# Designing a minibinder against phosphohistidine phosphatase SixA

The target is the phosphohistidine phosphatase SixA from an unclassified Kangiella.

Target sequence: MIIRIMRHGDAPLISGQRQLSDTGIAEAGAMAQWLSSRQSFQAMLVSPLLRAQQTANEIESVTKSQYIRLDENLLKPESDPRIATSYFEALEYSSILLVSHMPLVVNLLEAWLPGQGRYFPTAAVAELEISERGVKLLSFTSPANIDSSL

Starting binder: SPRELIDRLFAKVMARASEEQRAVLERLVRIAKAHAGSRRARLVIKALELLEEARESGEPSPDVQRFVRAAFRRFKKFIERELRRSSQ

Folding the sequences together gives this model.
């Protein structure tokens, strides 16, 4: 199973509401192009918060592959990572993209890979492989390091 | 042990089952024990641990309930596939 954990793009307060800035839109677009170069995903699960929904909108505008988009309350910033990781592993998809927030994205990465939790720049993506042999970090990519991603 | 947990968890369901349902459940338990080390079986074990924790502190949350349903559904589908393979 391939799981990609993504933090939403830059999202300052605009007219009293956290939403993507022009920078956040550009970040999401750049990462969407990078995601298009990777193995496709079957589903995109998105936090119901506006900034995550807007990030997913940018991903959909760039990516042309077929996948289902689902709203997911377990992707809210303060969700329990123990329950969230267990639920996402229980889904019947072979590959998924999760669009979420700090601090949850760090806590998901740490829960799947103890000791590997780290700060996510806006729009950063952690790509994981989950198999019977365990969990492996395939890459950690942000708009700043797309060309040098590991 | 995962095998002992499987026996304990199915015991209550087995006690309430009809004769027809019991025959199906016994086959399901046998296949579940054969695959007790699998990631799908570990998800079911995790689901049952979370339910046990919730009983100690109250009713399980909607998120725990959703996870439990997903884990059991996925495991059931896997077991049904293995039953069809073993009957061929």
């Amino acid at each position: 199973m391939i799981i990609r954990i993504m933090r939403h793009g830059d999202a300052p307060l605009i007219s009293g509401q956290r939403q993507l800035s022009d920078t956040g839109i550009a970040e999401a677009g750049a990462m969407a192009q990078w995601l298009s170069s990777r193995q496709s995903f079957q589903a995109m699960l998105v936090s119901p918060l506006l900034r995550a929904q807007q990030t997913a909108n940018e991903i959909e505008s760039v990516t042309k592959s077929q996948y289902i988009r689902l709203d997911e309350n377990l992707l809210k910033p303060e969700s329990d990572p123990r329950i969230a990781t267990s639920y996402f592993e229980a889904l019947e998809y072979s590959s998924i993209l999760l669009v979420s927030h700090m601090p949850l994205v760090v806590n998901l990465l740490e829960a799947w890979l103890p000791g590997q939790g780290r700060y996510f720049p806006t729009a950063a993506v952690a790509e994981l492989e989950i198999s019977e042999r365990g969990v492996k970090l395939l890459s950690f990519t942000s708009p700043a390091n797309i060309d040098s991603s590991l | 042990s995962p095998r002992e947990l499987i026996d304990r968890l199915f015991a209550k369901v087995m006690a309430r089952a009809s004769e027809e349902q019991r025959a199906v459940l016994e086959r399901l338990v046998r296949i579940a024990k054969a695959h007790a080390g699998s990631r799908r079986a570990r998800l079911v074990i995790k689901a049952l641990e979370l339910l046990e924790e919730a009983r100690e502190s109250g009713e399980p949350s909607p998120d725990v309930q959703r996870f439990v349903r997903a884990a059991f559904r996925r495991f059931k589908k896997f077991i049904e596939r293995e039953l069809r393979r073993s009957s061929q």

All structures and binding outcomes here are computed predictions, not measurements.

## Helix 3 and its neighbours along the target helix

The first design makes L43Y in the binder's helix 3, where the leucine rests against target S86, E89 and A90. Prediction places it far below the starting binder, our initial reference. No reliable binding mode emerges, perhaps because a tyrosine ring is too bulky to sit this close to the target helix.

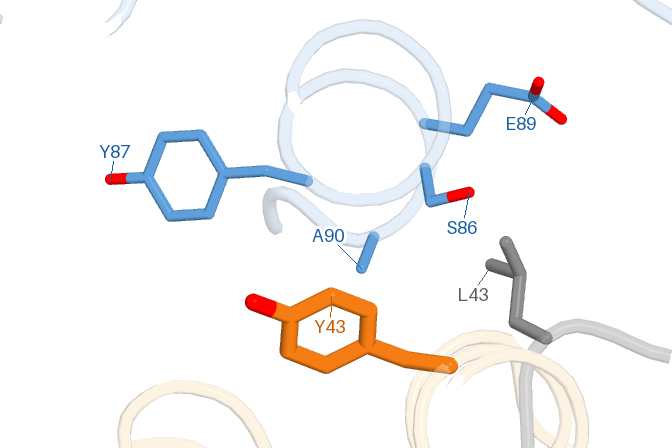
L43Y beside target S86, Y87, E89 and A90, with the old side chain gray, the new one orange and target residues blue. Each close-up shows one of several predicted models, with close polar atoms joined by dashes; the text goes by what most predictions agree on, which may be fewer bonds.

Next come L43Q, K46E and E53W, replacing that leucine, a lysine that grazes target R82 and S86, and a glutamate salt-bridged to target R82. The predicted change in binding is a large decrease, and the binder's placement becomes uncertain. Losing nonpolar packing and a charge pair could both hurt, but their effects cannot be separated.

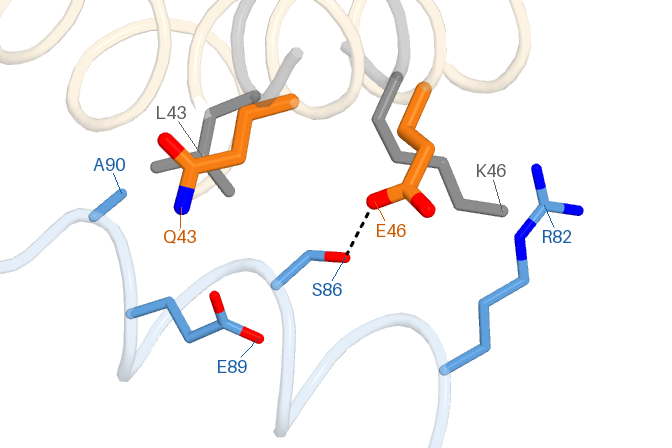
L43Q and K46E with target R82, S86, E89 and A90.

S38G, L50I and R66S alter a loop serine lightly touching target E132, a leucine just reaching target R82, and a helix 4 arginine that pairs with target E72 and lies against Y87. With these applied, binding is expected to weaken greatly. There is no dependable complex to inspect, though the arginine has the most obvious contacts to lose.

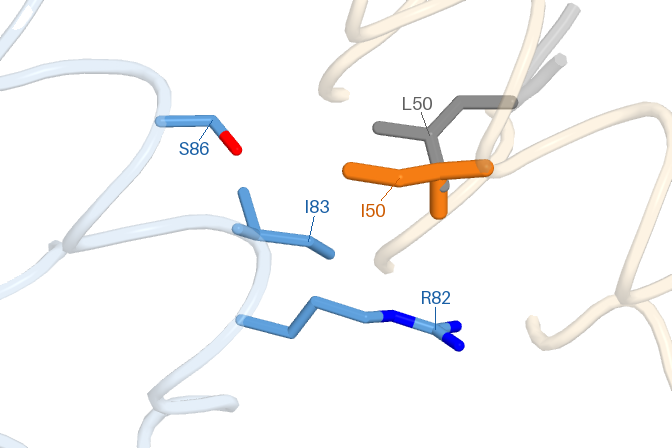
L50I with target R82, I83 and S86.

Another design combines R39W, L50M and A70G. Binder R39 forms a salt bridge with target E89, lies along I130 and E132, and makes a backbone hydrogen bond to E132. Binder L50 skims target R82, and A70 meets target Y87. Modelled binding is much weaker, with no settled arrangement. Tryptophan cannot replace the salt bridge, and glycine may loosen helix 4, so either could contribute.

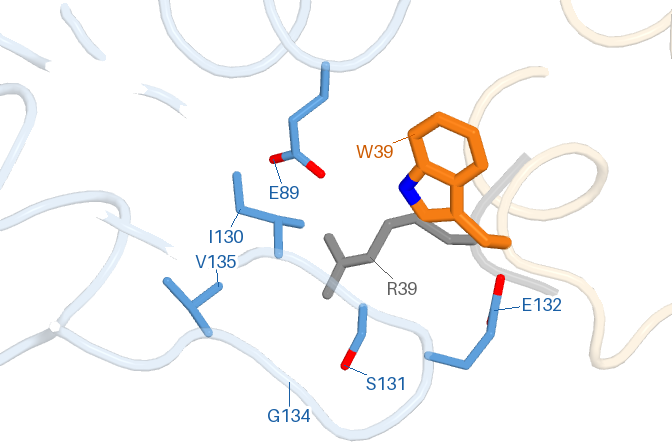
R39W laid onto the reference pose, with target E89, I130, S131, E132, G134 and V135.

## Around target Y87 and E89

F67A removes a helix 4 ring that lies across target S86, Y87 and A90. The calculation puts this design above the reference, which it now replaces. The alanine still touches target Y87, while binder R40 gains a salt bridge to target E132, and binder K46 gains a hydrogen bond to target T85 and packing against S86. Removing bulk from helix 4 seems to let helix 3 settle more favorably.

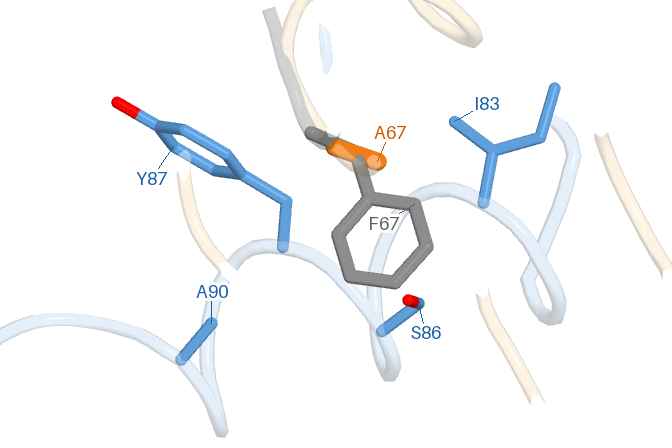
F67A with target I83, S86, Y87 and A90.

On that background come L43Y, D63V and R74A. Binder L43 now contacts target E89, D63 leans on target L74, and binder R74 hydrogen-bonds to the target's L91 backbone while touching E92. The prediction is a steep drop in binding, without a trustworthy pose. L43Y is already damaging alone in the starting binder, so this says little about its companions.

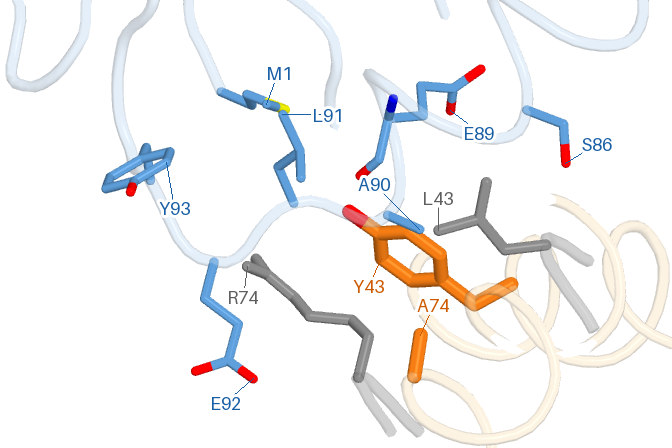
R74A and L43Y laid onto the reference pose, with target M1, S86, E89, A90, L91, E92 and Y93.

R39Q changes only the arginine that holds target E89 by both a salt bridge and a hydrogen bond to its backbone, while also contacting target I130, S131 and E132. With glutamine there, binding is expected to weaken. Only the backbone hydrogen bond to E132 survives at this position. Binder K46 picks up a salt bridge to target E89, apparently too little to replace the arginine's reach and charge.

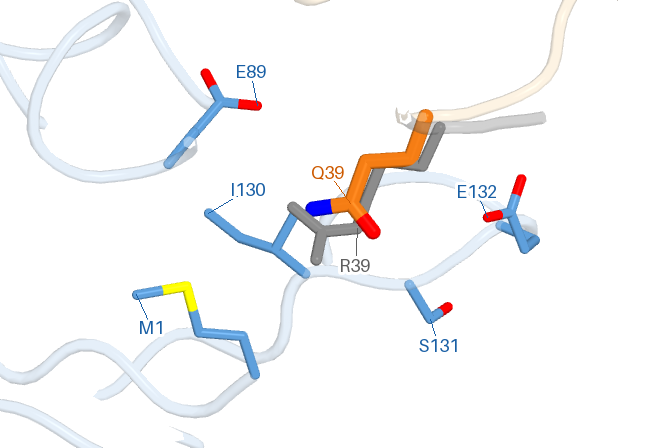
R39Q with target M1, E89, I130, S131 and E132.

K46L and A70Y replace the lysine contacting target T85 and S86 and an alanine against target Y87. Predicted binding is weaker. The leucine keeps S86 but loses the T85 hydrogen bond. The tyrosine reaches target Y87 and L91, while binder A67 loses its hold on Y87. The missing polar contact or a ring wedging helix 4 outward could be responsible.

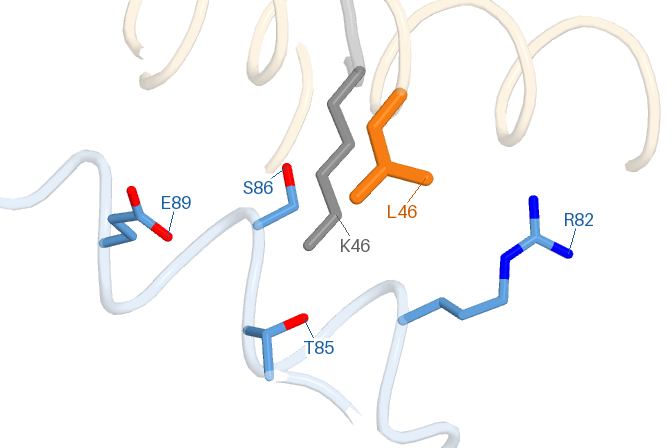
K46L with target R82, T85, S86 and E89.

I45V changes a residue with no persistent target contact, and R74K changes the arginine at target L91 and E92. The pair is predicted to bind better than the reference, and both are carried forward. Binder K74 hydrogen-bonds to the backbones of target E89 and L91 and touches A90. Binder R39 and K46 add packing against target E89 and R82 respectively, although binder D63 now lies near the like charge of target E72. Lysine may suit the backbone carbonyls at the end of the target helix, but I45V could share the credit.

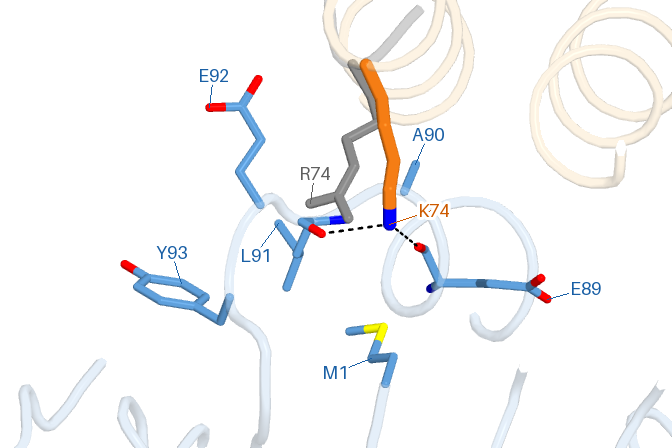
R74K with target M1, E89, A90, L91, E92 and Y93.

## The close-packed face around target I83 and S86

L43K, D63K and A70W change binder residues that touch target E89, L74 and Y87 respectively, the aspartate also sitting near target E72. The computed effect is a large loss of binding, with no convincing docked structure. Both lysines look complementary to nearby target glutamates, but any benefit may be overwhelmed by losing the leucine or by crowding from tryptophan.

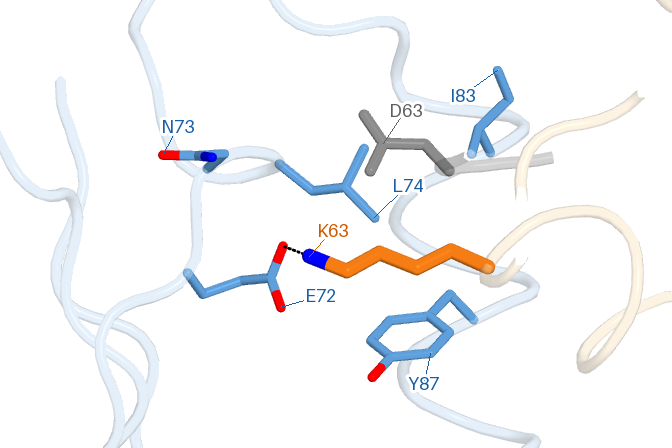
D63K with target E72, N73, L74, I83 and Y87.

A47Y and A67S replace two alanines, the first just brushing target S86 and the second resting on target Y87. When both are applied, binding is predicted to fall sharply. The binder cannot be placed reliably. My guess is that tyrosine lacks room, though a polar serine against the target's ring may also cost something.

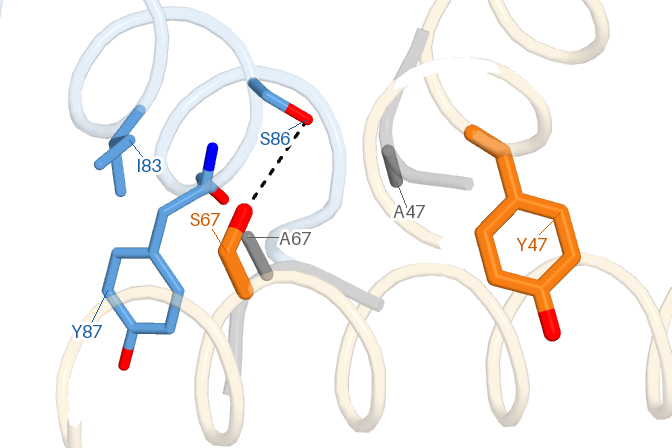
A67S and A47Y with target I83, S86 and Y87.

L50W, V64P and R66K follow. Binder L50 now sits against target R82 and I83, V64 also touches I83, and R66 pairs with target E72 while packing against and hydrogen-bonding to Y87. Computed binding is far weaker, and the geometry is unresolved. Proline within helix 4 is a natural suspect, as is the bulk of tryptophan.

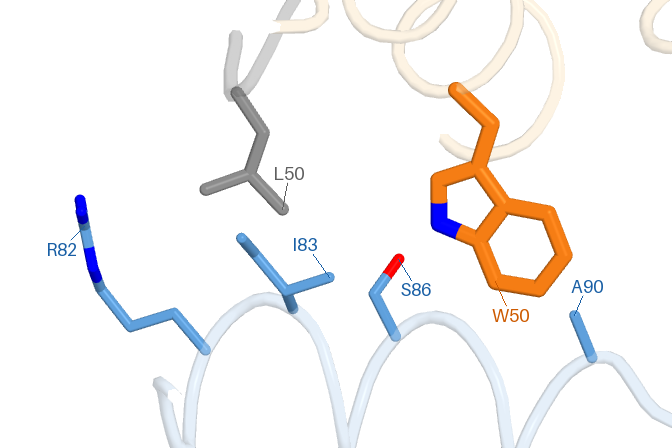
L50W laid onto the reference pose, with target R82, I83, S86 and A90.

## Behind the binding face

Q21R and I31V in the binder's helix 2 accompany L83E in its helix 4. None of the old residues consistently touches the target. Prediction ranks this design above the reference, and it takes over that role. The new residues make no steady contact either, but binder R39 trades packing on target E89 for E132, R40 gains a backbone hydrogen bond to E132, and L43 regains target A90. The effect is presumably indirect, and the contacts do not reveal which substitution causes it.

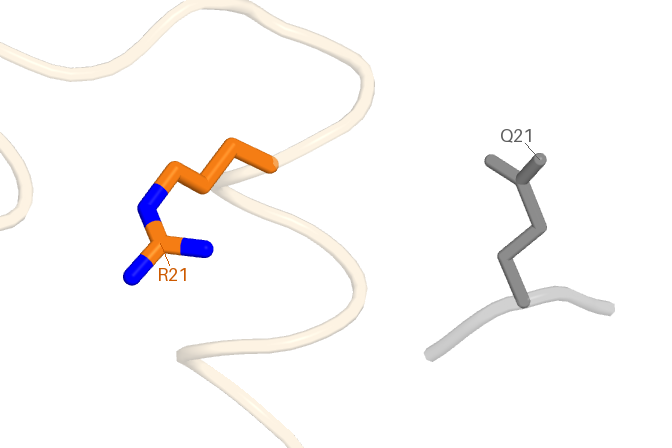
Q21R with the old binder laid onto the new pose and no target residue near enough to draw.

R27E reverses a charge in helix 2, again at a position without lasting target contact. The predicted change in binding is a decrease. The glutamate also stays clear of the target, yet the newly gained contacts of binder R39 and R40 with target E132 disappear. A subtle shift within the binder is possible, but no direct contact explains it.

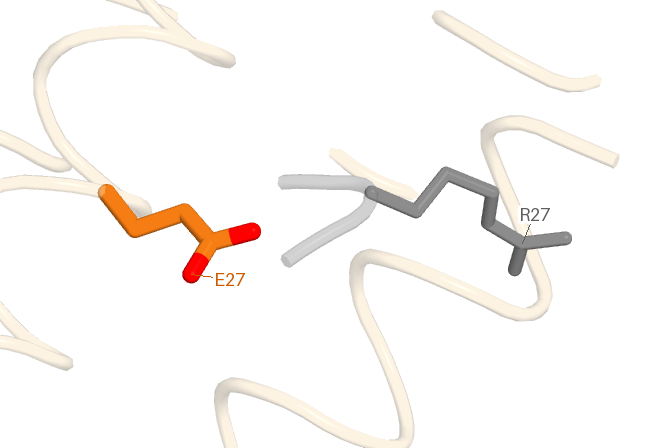
R27E with the old binder laid onto the new pose and no target residue within drawing range.

## The charged edges and the packing between them

R40K, V64T and R66L replace an arginine bound to target E132, the valine on target I83, and the arginine spanning target E72 and Y87. Together they are expected to weaken binding. The lysine and threonine scarcely reach their partners, and the leucine keeps only packing against Y87. Losing salt bridges at both edges is a plausible cause.

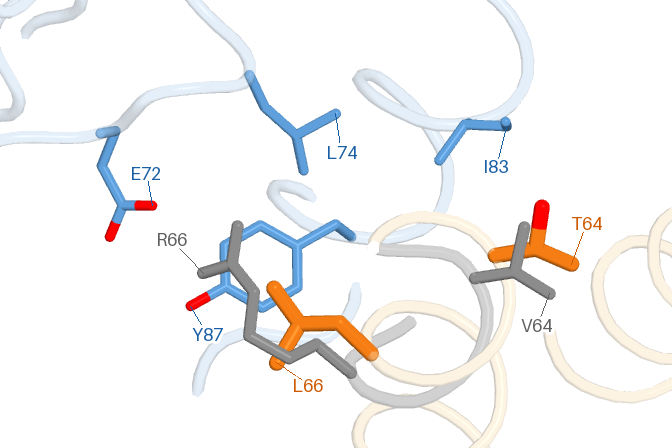
R66L and V64T with target E72, L74, I83 and Y87.

R40K returns with K46R and S57R. Binder R40 holds target E132, K46 contacts target R82, T85 and S86, and S57 has no regular partner. Modelled binding is about the same, so the reference stays. Binder K40 hardly meets E132, R46 forms a salt bridge with target E89, and R57 approaches the positive target R82. The new bridge may offset the lost contacts and the repulsion.

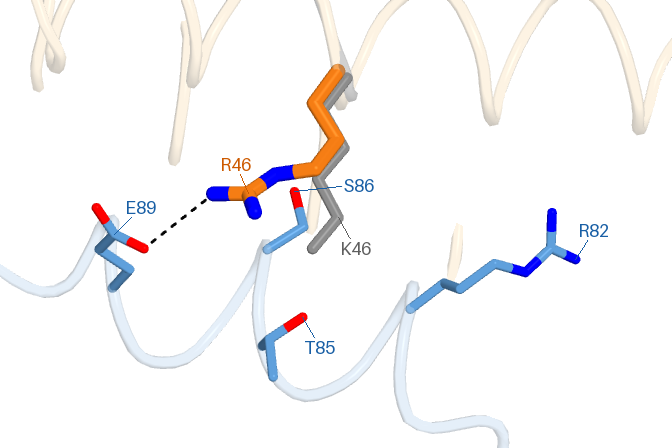
K46R with target R82, T85, S86 and E89.

R66Y and K77L change the arginine at target E72 and Y87 and a lysine lying against target E92. The calculation places this design below the reference. Both new side chains keep the packing, and binder R81 gains a salt bridge to E92, but position 66 loses its salt bridge and hydrogen bond. As with R66L, packing alone seems a poor replacement, although neither substitution is tested by itself.

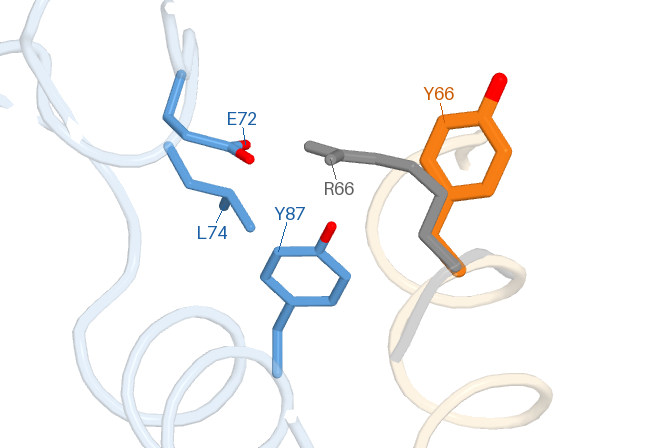
R66Y with target E72, L74 and Y87.

L43M, L50F and K74I alter the leucine on target S86, E89 and A90, the leucine on target R82 and I83, and the lysine that hydrogen-bonds to the target's E89 backbone and touches A90 and E92. The prediction is a large decrease in binding. Methionine loses S86, phenylalanine trades I83 for S86, and isoleucine keeps the packing without the hydrogen bond. Binder K77 gains a salt bridge to target E92, but R39 loses its bridge to E89, and both R39 and R40 loosen their hold on target E132. Reshaping the centre may therefore disturb the edge.

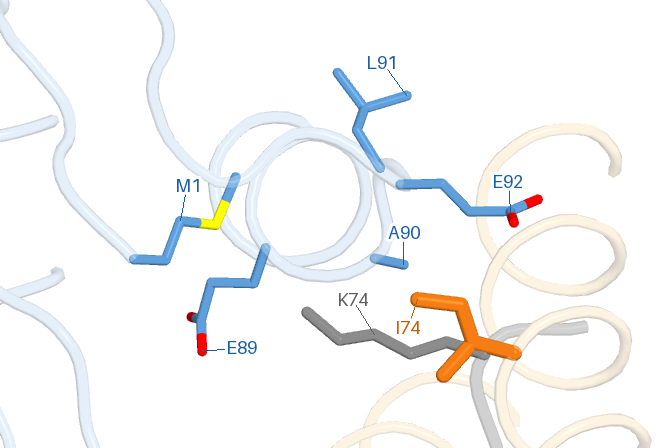
K74I with target M1, E89, A90, L91 and E92.

## The whole interface

The best design carries F67A, I45V, R74K, Q21R, I31V and L83E. It is predicted to bind far better than the start, with a confidently modelled interface.

Final binder: SPRELIDRLFAKVMARASEERRAVLERLVRVAKAHAGSRRARLVVKALELLEEARESGEPSPDVQRAVRAAFRKFKKFIEREERRSSQ

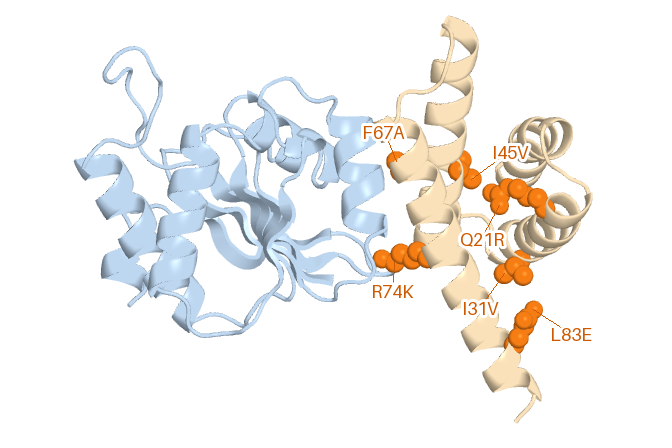
The final complex, with the target pale blue, the binder pale orange and side chains that differ from the start as orange spheres.

The predictions favor a compact nonpolar face against the target helix running from R82 to A90: leucine at binder positions 43 and 50, valine at 64, and alanine at 47, 67 and 70. Single substitutions support leucine over tyrosine at 43 and alanine over phenylalanine at 67. The other preferences are inferred from combined changes.

Around that face, they favor long positive side chains directed at the target's acids and backbone. Binder R39 pairs with target E89 and has the clearest support, R66 spans target E72 and Y87, and K74 meets the end of the target helix. Binder R40 at target E132 and K46 at target T85 appear more negotiable, while binder E53 supplies the opposite charge for target R82.

The predictions argue against large aromatic rings in the centre, glycine or proline in helix 4, and trading the polar anchors for packing alone. Positions away from the target also deserve care, since changes there move predicted binding in both directions.